A helical minibinder against a death-on-curing family toxin

The starting design is an 85-residue minibinder that lays its first helix across a mostly helical surface of the target, with its second helix alongside. The target is a death-on-curing family toxin from a type II toxin-antitoxin system of Actinomycetes. All structures and binding effects here are computed, not measured, and may be mistaken.

Target sequence: MTFRYLDLADLLIIAEAVLEMPAEKLAYSCRLALAESAAHAPAASYDGVDFYPDLPTKAAVLCIHLAKNHPFPDGNKRVAFLSMIELMERSGYRWTPPPGDEDGEISAQIILDVAAGPVTDHVIAGLAHWIRERVGIRG

Starting design: MAELSPEDRLRVRALLELFVKYYGRYARRYGRFDGVDSELQDLLRAVFEIVRDSLSPEAREEVRELLERGDFEALFDIFMRFLRR

The predicted pose of the binder on its target:
């Protein structure tokens, strides 16, 4: 199975929407190496074996690394959240917000709280489960 | 000839990836291109500004001419070849 990972341009386009700044200007004002590191984290492997084999786990990893790496001048939690959703939706899933969170503020705060702590397998698995409960296969 | 920093190489790659995504959106929305898109031109100008001192005088002139003509595919190919060096 080929995963439809986000690249740097995808992250810049998402950040453009969050910050209301042109993506080409954000290419100069953000920490591109940190954004690239976050974008590549879901594909991490050793001897051809993925560290993160399933899509919700990959989306959780992307989200956590964006939130912790803080590559953009502002809005990193929202970029992390929207990037997570975009990875799931481009891969054929539909995101359903938690009840009362249609604007995404509750979800963004959850991601901020997760990013404040250490990145462990338990934290990744918990976020992956949270994602899995909120996506369905698009018909 | 100046070499690009690792950060500038990433910036060039990011701008060229943006060009590909915007170029694809434009084609789907309008069916075909019949004029110069200023946003696409701005992206390729930004790449040129980063790589200018790393190009030969002959390559710089070729890029300037292609920018004026709006030959975005030729420009993209030149910049991709440069990035792969």
């Amino acid at each position: 199975m080929t995963f439809r990972y986000l690249d740097l341009a995808d992250l810049l386009i998402i950040a453009e929407a969050v910050l209301e700044m042109p993506a080409e200007k954000l290419a100069y004002s953000c920490r591109l190496a940190l954004a690239e590191s976050a974008a590549h984290a879901p594909a991490a492997s050793y001897d051809g074996v993925d560290f993160y084999p399933d899509l919700p786990t990959k989306a959780a990893v992307l989200c956590i690394h964006l939130a912790k790496n803080h590559p953009f001048p502002d809005g990193n939690k929202r970029v992390a959240f929207l990037s997570m959703i975009e990875l799931m939706e481009r891969s054929g899933y539909r995101w359903t917000p938690p009840p009362g969170d249609e604007d995404g503020e509750i979800s963004a705060q959850i991601i901020l709280d997760v990013a404040a702590g250490p990145v462990t397998d338990h934290v990744i698995a918990g976020l992956a489960h949270w994602i899995r409960e909120r996506v369905g296969i698009r018909g | 000839m100046a070499e690009l920093s690792p950060e500038d190489r990433l910036r060039v790659r990011a701008l060229l990836e943006l060009f590909v995504k915007y170029y694809g959106r434009y084609a789907r929305r309008y069916g075909r291109f019949d004029g110069v898109d200023s946003e696409l031109q701005d992206l390729l100008r930004a790449v040129f500004e980063i790589v200018r001192d790393s190009l030969s005088p002959e390559a710089r002139e070729e890029v300037r001419e292609l920018l004026e003509r709006g030959d975005f595919e030729a420009l993209f190919d030149i910049f991709m070849r440069f990035l792969r060096r």

Along the binder's first helix, L10, A14 and L18 meet nonpolar target residues, including L32, L8 and L12 respectively, while R11 lies against the target's A27 and Y28. The binder's R13 forms a salt bridge with target E36, its K21 pairs with target D7 and D10, and its Y22 hydrogen-bonds to target E16. From the second helix, E39 and L43 face the target's E24, and I50 rests on its Y28. Each candidate is made from, and compared with, the best design so far, which I call the parent sequence. Replacements are always in the binder.

The first candidate combines L to W at position 18 with E to D at position 39. The leucine sits among the target's A9, L12, I13 and A23, and the glutamate lies near the like charge of target E24. Predicted affinity falls. The tryptophan keeps only I13 and A23, the aspartate makes no lasting contact, and the binder's E17 and Y22 lose contacts too. The indole may be too bulky here, though the two effects cannot be separated.

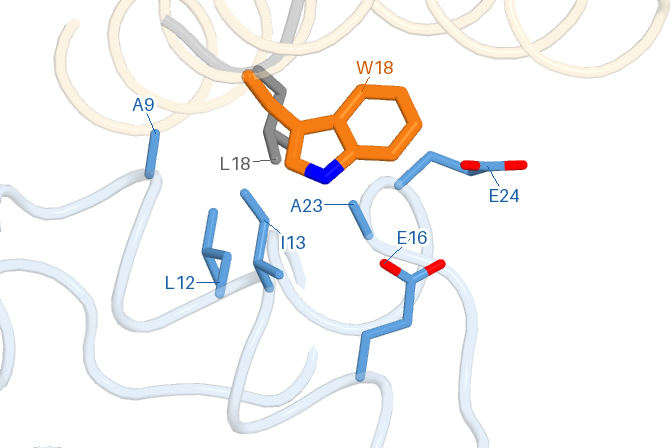
L to W at position 18 near target A9, L12, I13 and A23, with the old side chain gray, the new one orange and target residues blue. In every panel, a dashed line is a polar contact in that particular model; the text follows the consensus of the predictions, so the two can differ.

Next come R to I at position 11 and I to A at position 50. Both original residues touch target Y28, and the arginine also contacts L32 and hydrogen-bonds to the backbone of A27. Predicted affinity is about unchanged, and the parent sequence stays. The isoleucine keeps Y28 and L32 without the hydrogen bond, while the alanine only grazes Y28, so this edge of the interface seems to have some latitude.

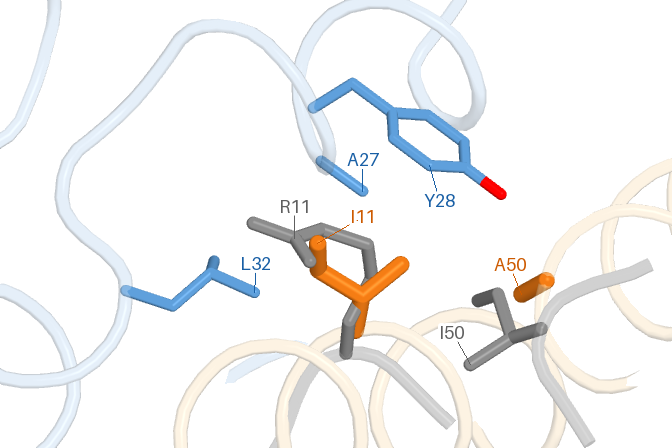
R to I at position 11 and I to A at position 50, with target A27, Y28 and L32.

Another candidate pairs L to I at position 10, where leucine covers target L32 and A33, with L to H at position 18, in the nonpolar patch around target L12. It is expected to be a weaker binder. The isoleucine loses A33, and the histidine gives up A9 while gaining a hydrogen bond to target E16. That bond may not repay the cost of putting a polar ring among hydrocarbons, but either replacement could be responsible.

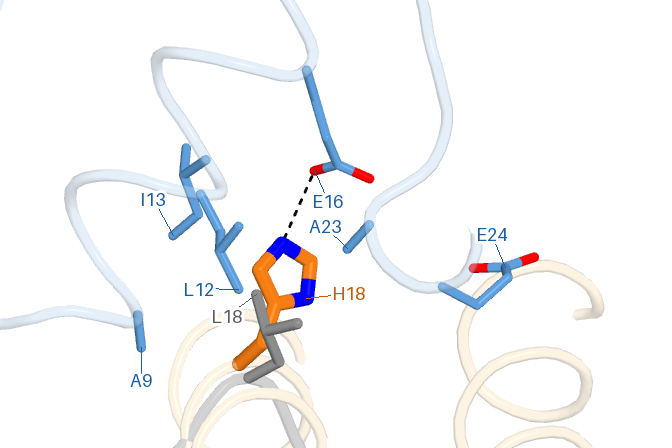
L to H at position 18, with target A9, L12, I13, E16 and A23.

L to I at position 10 is then tried with I to F at position 50, changing the residues that rest on target L32 and A33 and on target Y28. The pair is predicted to diminish binding. Both new side chains keep those partners, but the binder's R11 slips off Y28 and its E17 off target D7 and A9. The changed shapes may disturb the seating of the first helix.

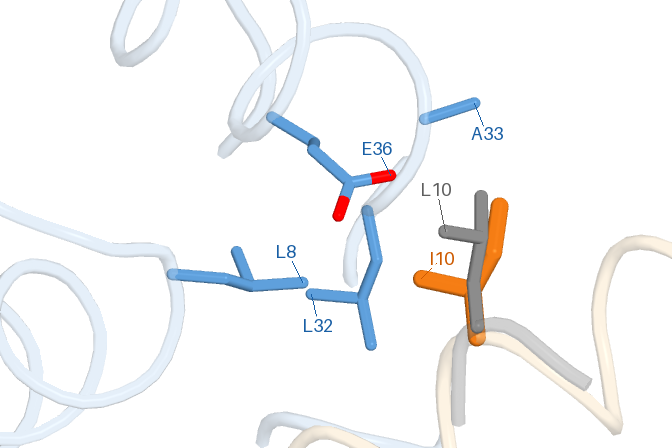
L to I at position 10, with target L8, L32, A33 and E36.

E to D at position 17 shortens an acid that touches the target's similarly charged D7 and hydrogen-bonds to the backbone of A9. The model finds this candidate about as likely to bind, and it is not kept. The aspartate loses both contacts yet remains near D7, while the binder's L10 picks up target L8 and E36. The glutamate's contacts may be worth little, or those gains may offset them.

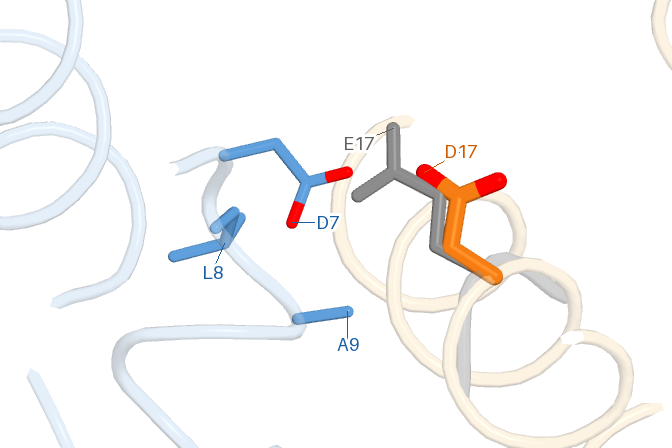
E to D at position 17, with target D7, L8 and A9.

With L to K at position 10, a charged side chain replaces the leucine on target L32 and A33. This is expected to reduce affinity sharply. The model cannot place the binder reliably, so there are no new contacts to read. Burying a charge against this nonpolar surface is the likely problem.

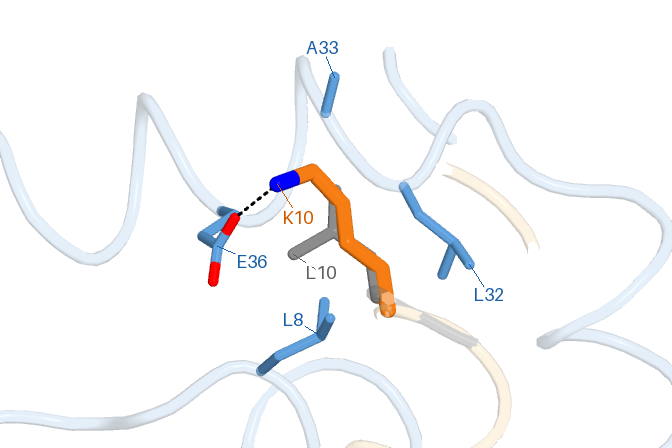
L to K at position 10, with target L8, L32, A33 and E36.

A to G at position 46 removes a second-helix methyl group that only brushes target Y28. Predicted affinity rises, and this becomes the parent sequence. The glycine hardly touches Y28 either, but the binder's L15 now reaches that ring and its E17 hydrogen-bonds to the backbone of target L8, while its Y22 loses target I13. Glycine usually costs helix stability, so the benefit may come from room for the neighbors to settle.

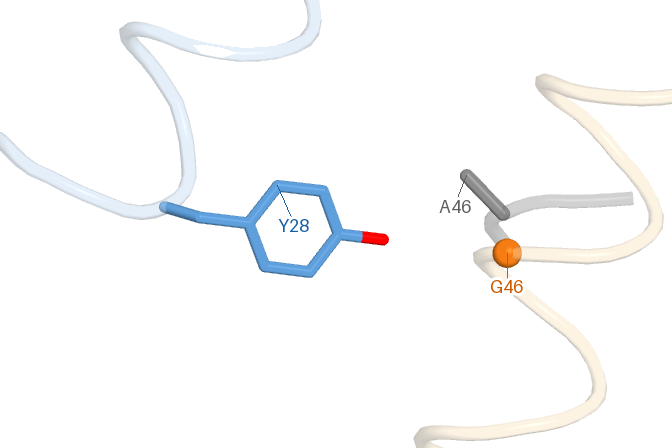
A to G at position 46, beside target Y28.

The next candidate carries L to A at position 10 and I to V at position 50. In this parent the leucine touches target L32, A33 and E36, and the isoleucine touches Y28. It is much less likely to bind, by the model. The alanine reaches only L32, the valine scarcely meets Y28, and the binder's L15 and L18 each lose a partner. Since alanine at position 50 was tolerated in an earlier pairing, I suspect the lost leucine.

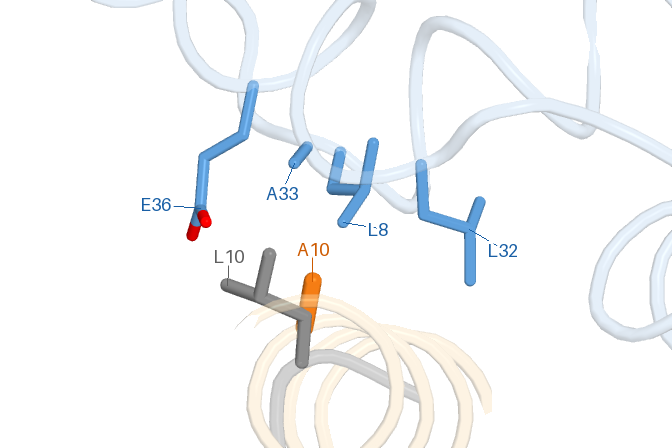
L to A at position 10, with target L8, L32, A33 and E36.

E to K at position 39 reverses the charge of a residue now only marginally in contact with target E24. Predicted affinity holds level, so the parent sequence is retained. The lysine does form a salt bridge with E24, but an exposed ion pair may gain little over leaving both charges in water.

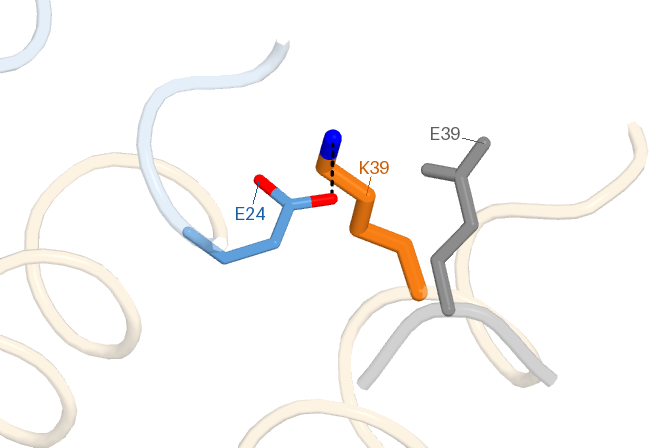
E to K at position 39, with target E24.

A to L at position 14 enlarges a first-helix residue that touches only target L8. The candidate is expected to be a much weaker binder. The leucine reaches target L8, A9, L12, A27 and L32, but the binder's L15 loses Y28 and its E17 loses its hold on D7 and L8. The extra contacts probably reflect crowding, with the side chain wedging the helix out of place.

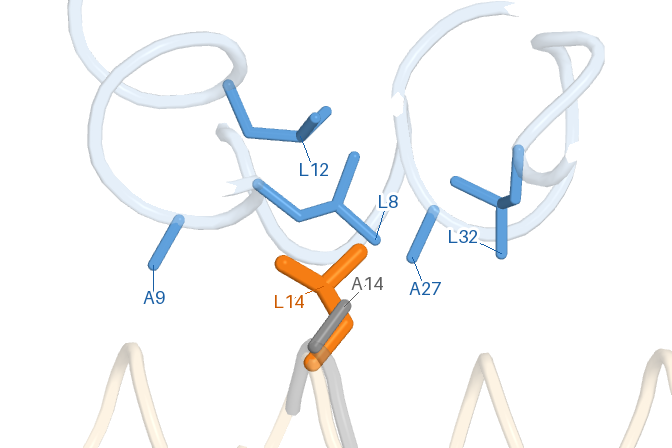
A to L at position 14, among target L8, A9, L12, A27 and L32.

V to A at position 63 falls in the third helix, where the valine has no persistent contact with the target. The replacement is expected to enhance affinity and is carried forward. The alanine makes no such contact either, so the interface does not explain the result. An effect on the binder's own packing is possible.

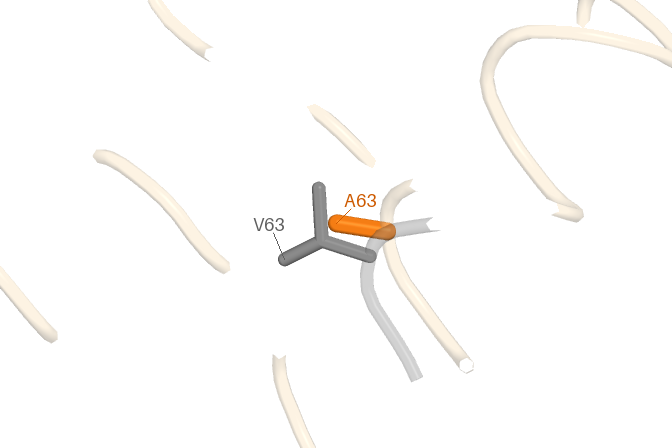
V to A at position 63, with no target residue close enough to be drawn.

R to I at position 11 returns, this time with D to N at position 42. The arginine engages target A27, Y28 and L32, while the aspartate has no regular partner. Predicted affinity drops. The isoleucine again loses A27, and the asparagine finds no partner. The binder's L15 also leaves A27, its E7 loses a hydrogen bond to the backbone of target L32, and its K21 nears the like charge of target R90. Because the earlier pairing with this isoleucine was neutral, its cost, if any, seems to depend on context.

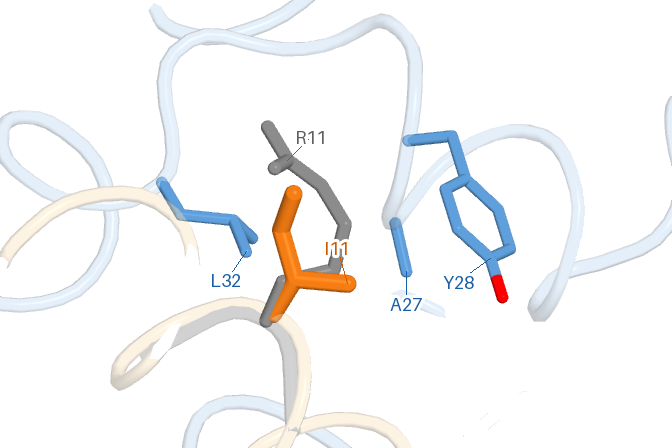
R to I at position 11, with target A27, Y28 and L32.

A to K at position 14 puts a long, charged side chain where alanine meets target L8. It is predicted to diminish binding severely, and no trustworthy bound arrangement emerges. Lysine probably adds the cost of a buried charge to the crowding inferred for leucine.

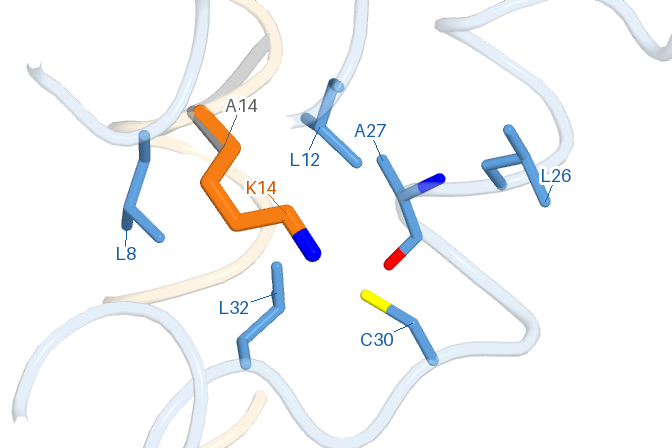
A to K at position 14, laid onto the earlier design's pose, with target L8, L12, A27 and L32.

E to A at position 7 removes the side chain that, in this parent, hydrogen-bonds to the backbone of target L32. Predicted affinity falls steeply. The alanine makes no stable contact, the binder's R11 loses its packing against target A27, and its L10, A14 and L43 pick up new contacts. The glutamate may help position this end of the helix.

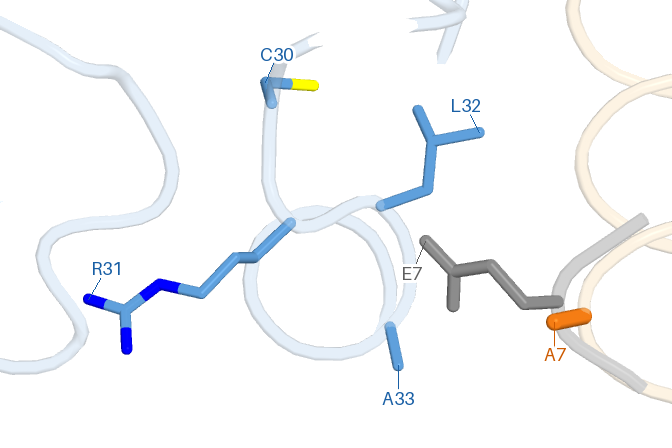
E to A at position 7, with target C30, R31, L32 and A33.

L to V at position 18 is then combined with E to K at position 39. Here the leucine touches target A9, L12, I13, A23 and E24, and the glutamate has no consistent partner. The combination is predicted to boost binding and becomes the parent sequence. The valine keeps all those neighbors except E24, and the lysine forms a salt bridge with target E16, rather than E24 as before. A smaller residue at 18 may let the helices settle so that this pair can form. The binder's E7 loses its hydrogen bond, so that bond cannot be essential in every setting.

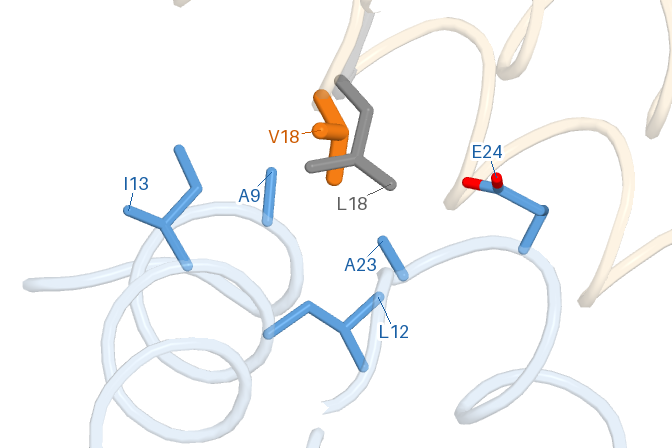
L to V at position 18, with target A9, L12, I13, A23 and E24.

K to A at position 39 takes away the lysine paired with target E16. This candidate is less likely to bind, by the model. The alanine has no lasting contact, and the binder's V18 loses target I13. This single replacement suggests that the lysine contributes when valine is at 18, although it made no clear difference alongside leucine.

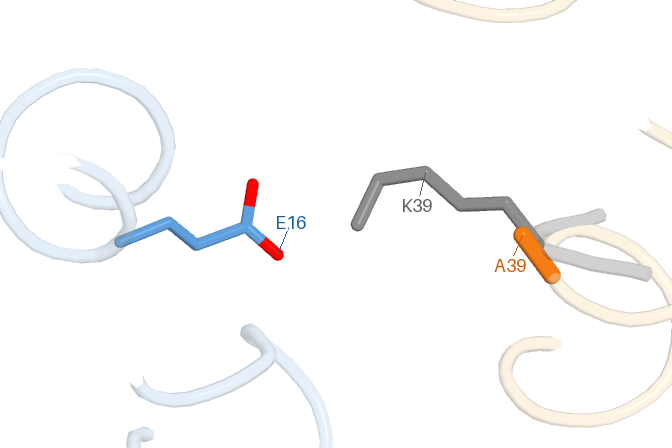
K to A at position 39, with target E16.

S to E at position 38 adds a charge to the second helix, at a serine that does not engage the target. Predicted affinity stays about the same, and the replacement is dropped. The glutamate also finds no partner, which suggests a position with little bearing on the interface.

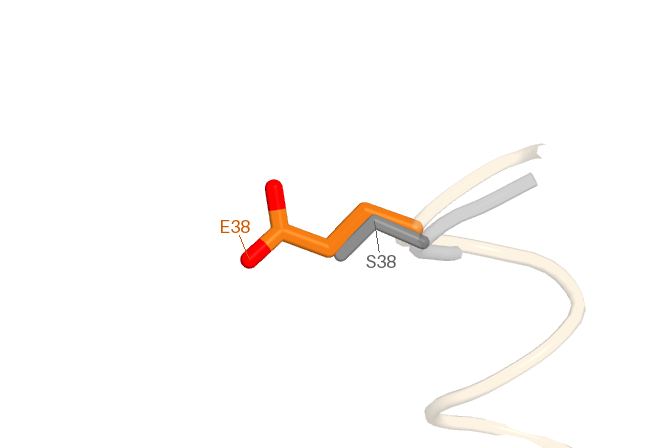
S to E at position 38, with no target residue near enough to be drawn.

A to V at position 14 comes with L to I at position 43. The alanine rests on target L8, and the leucine only skims target A23 and E24. The candidate is expected to bind about as well as the parent sequence, which stays. The valine adds target A9 and L12, the isoleucine remains peripheral, and the binder's L10 loses target A33. Valine seems to fit where leucine did not, with no net gain.

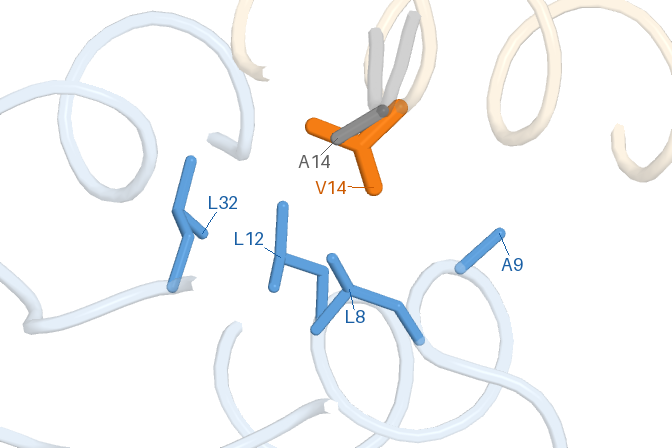
A to V at position 14, with target L8, A9, L12 and L32.

A to V at position 14, over target L8, is also paired with D to N at position 42, where the aspartate now lies near the like charge of target E24. Again predicted affinity shows no clear change, and neither is kept. The asparagine removes the repulsion and barely meets E24. The valine adds A9 and L12, but the binder's L10 loses target A33 and its R11 loses target L32, so gains and losses may cancel.

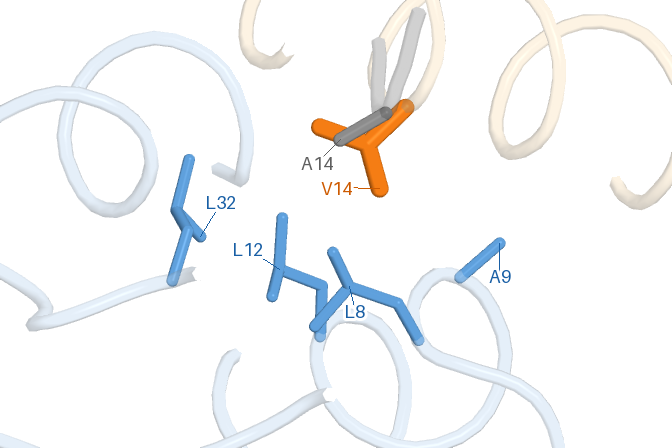
A to V at position 14 in the candidate with D to N at position 42, with target L8, A9, L12 and L32.

The best design carries L to V at position 18, E to K at position 39, A to G at position 46 and V to A at position 63. It is expected to be a much stronger binder than the starting design, and its interface is modelled with confidence.

Final design: MAELSPEDRLRVRALLEVFVKYYGRYARRYGRFDGVDSKLQDLLRGVFEIVRDSLSPEAREEARELLERGDFEALFDIFMRFLRR

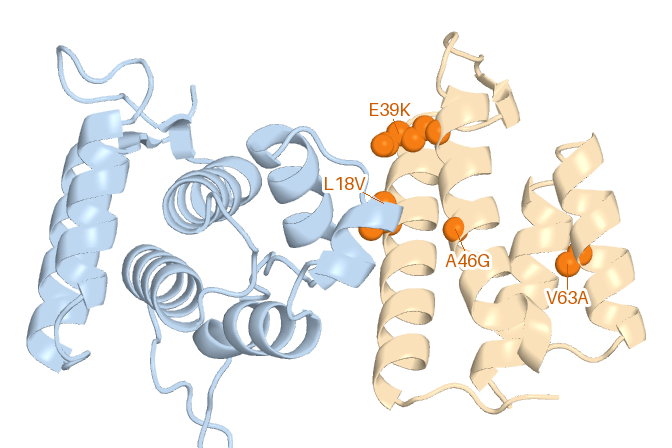
The whole final complex, with the target pale blue, the binder pale orange and the side chains that differ from the start as orange spheres.

For this target, the predictions favor a closely fitted nonpolar stripe on the binder's first helix. Position 10 does best with leucine against target L32 and A33, position 14 with alanine or at most valine over target L8, and position 18 with a compact aliphatic residue against target A9, L12, I13 and A23. They disfavor lysine at 10 or 14 and leucine at 14. Every candidate with isoleucine or alanine at 10, or an aromatic ring at 18, also loses predicted affinity, though each includes another replacement.

Around that stripe, the predictions favor keeping the binder's E7 and R11 and placing lysine at 39, with valine at 18, to meet target E16. The binder's R13, K21 and Y22 also meet acidic target residues, but their worth is untested. Glycine at 46 and alanine at 63 are favored with little or no direct contact, a reminder that the seating of the helices may matter more than how much surface any one side chain touches.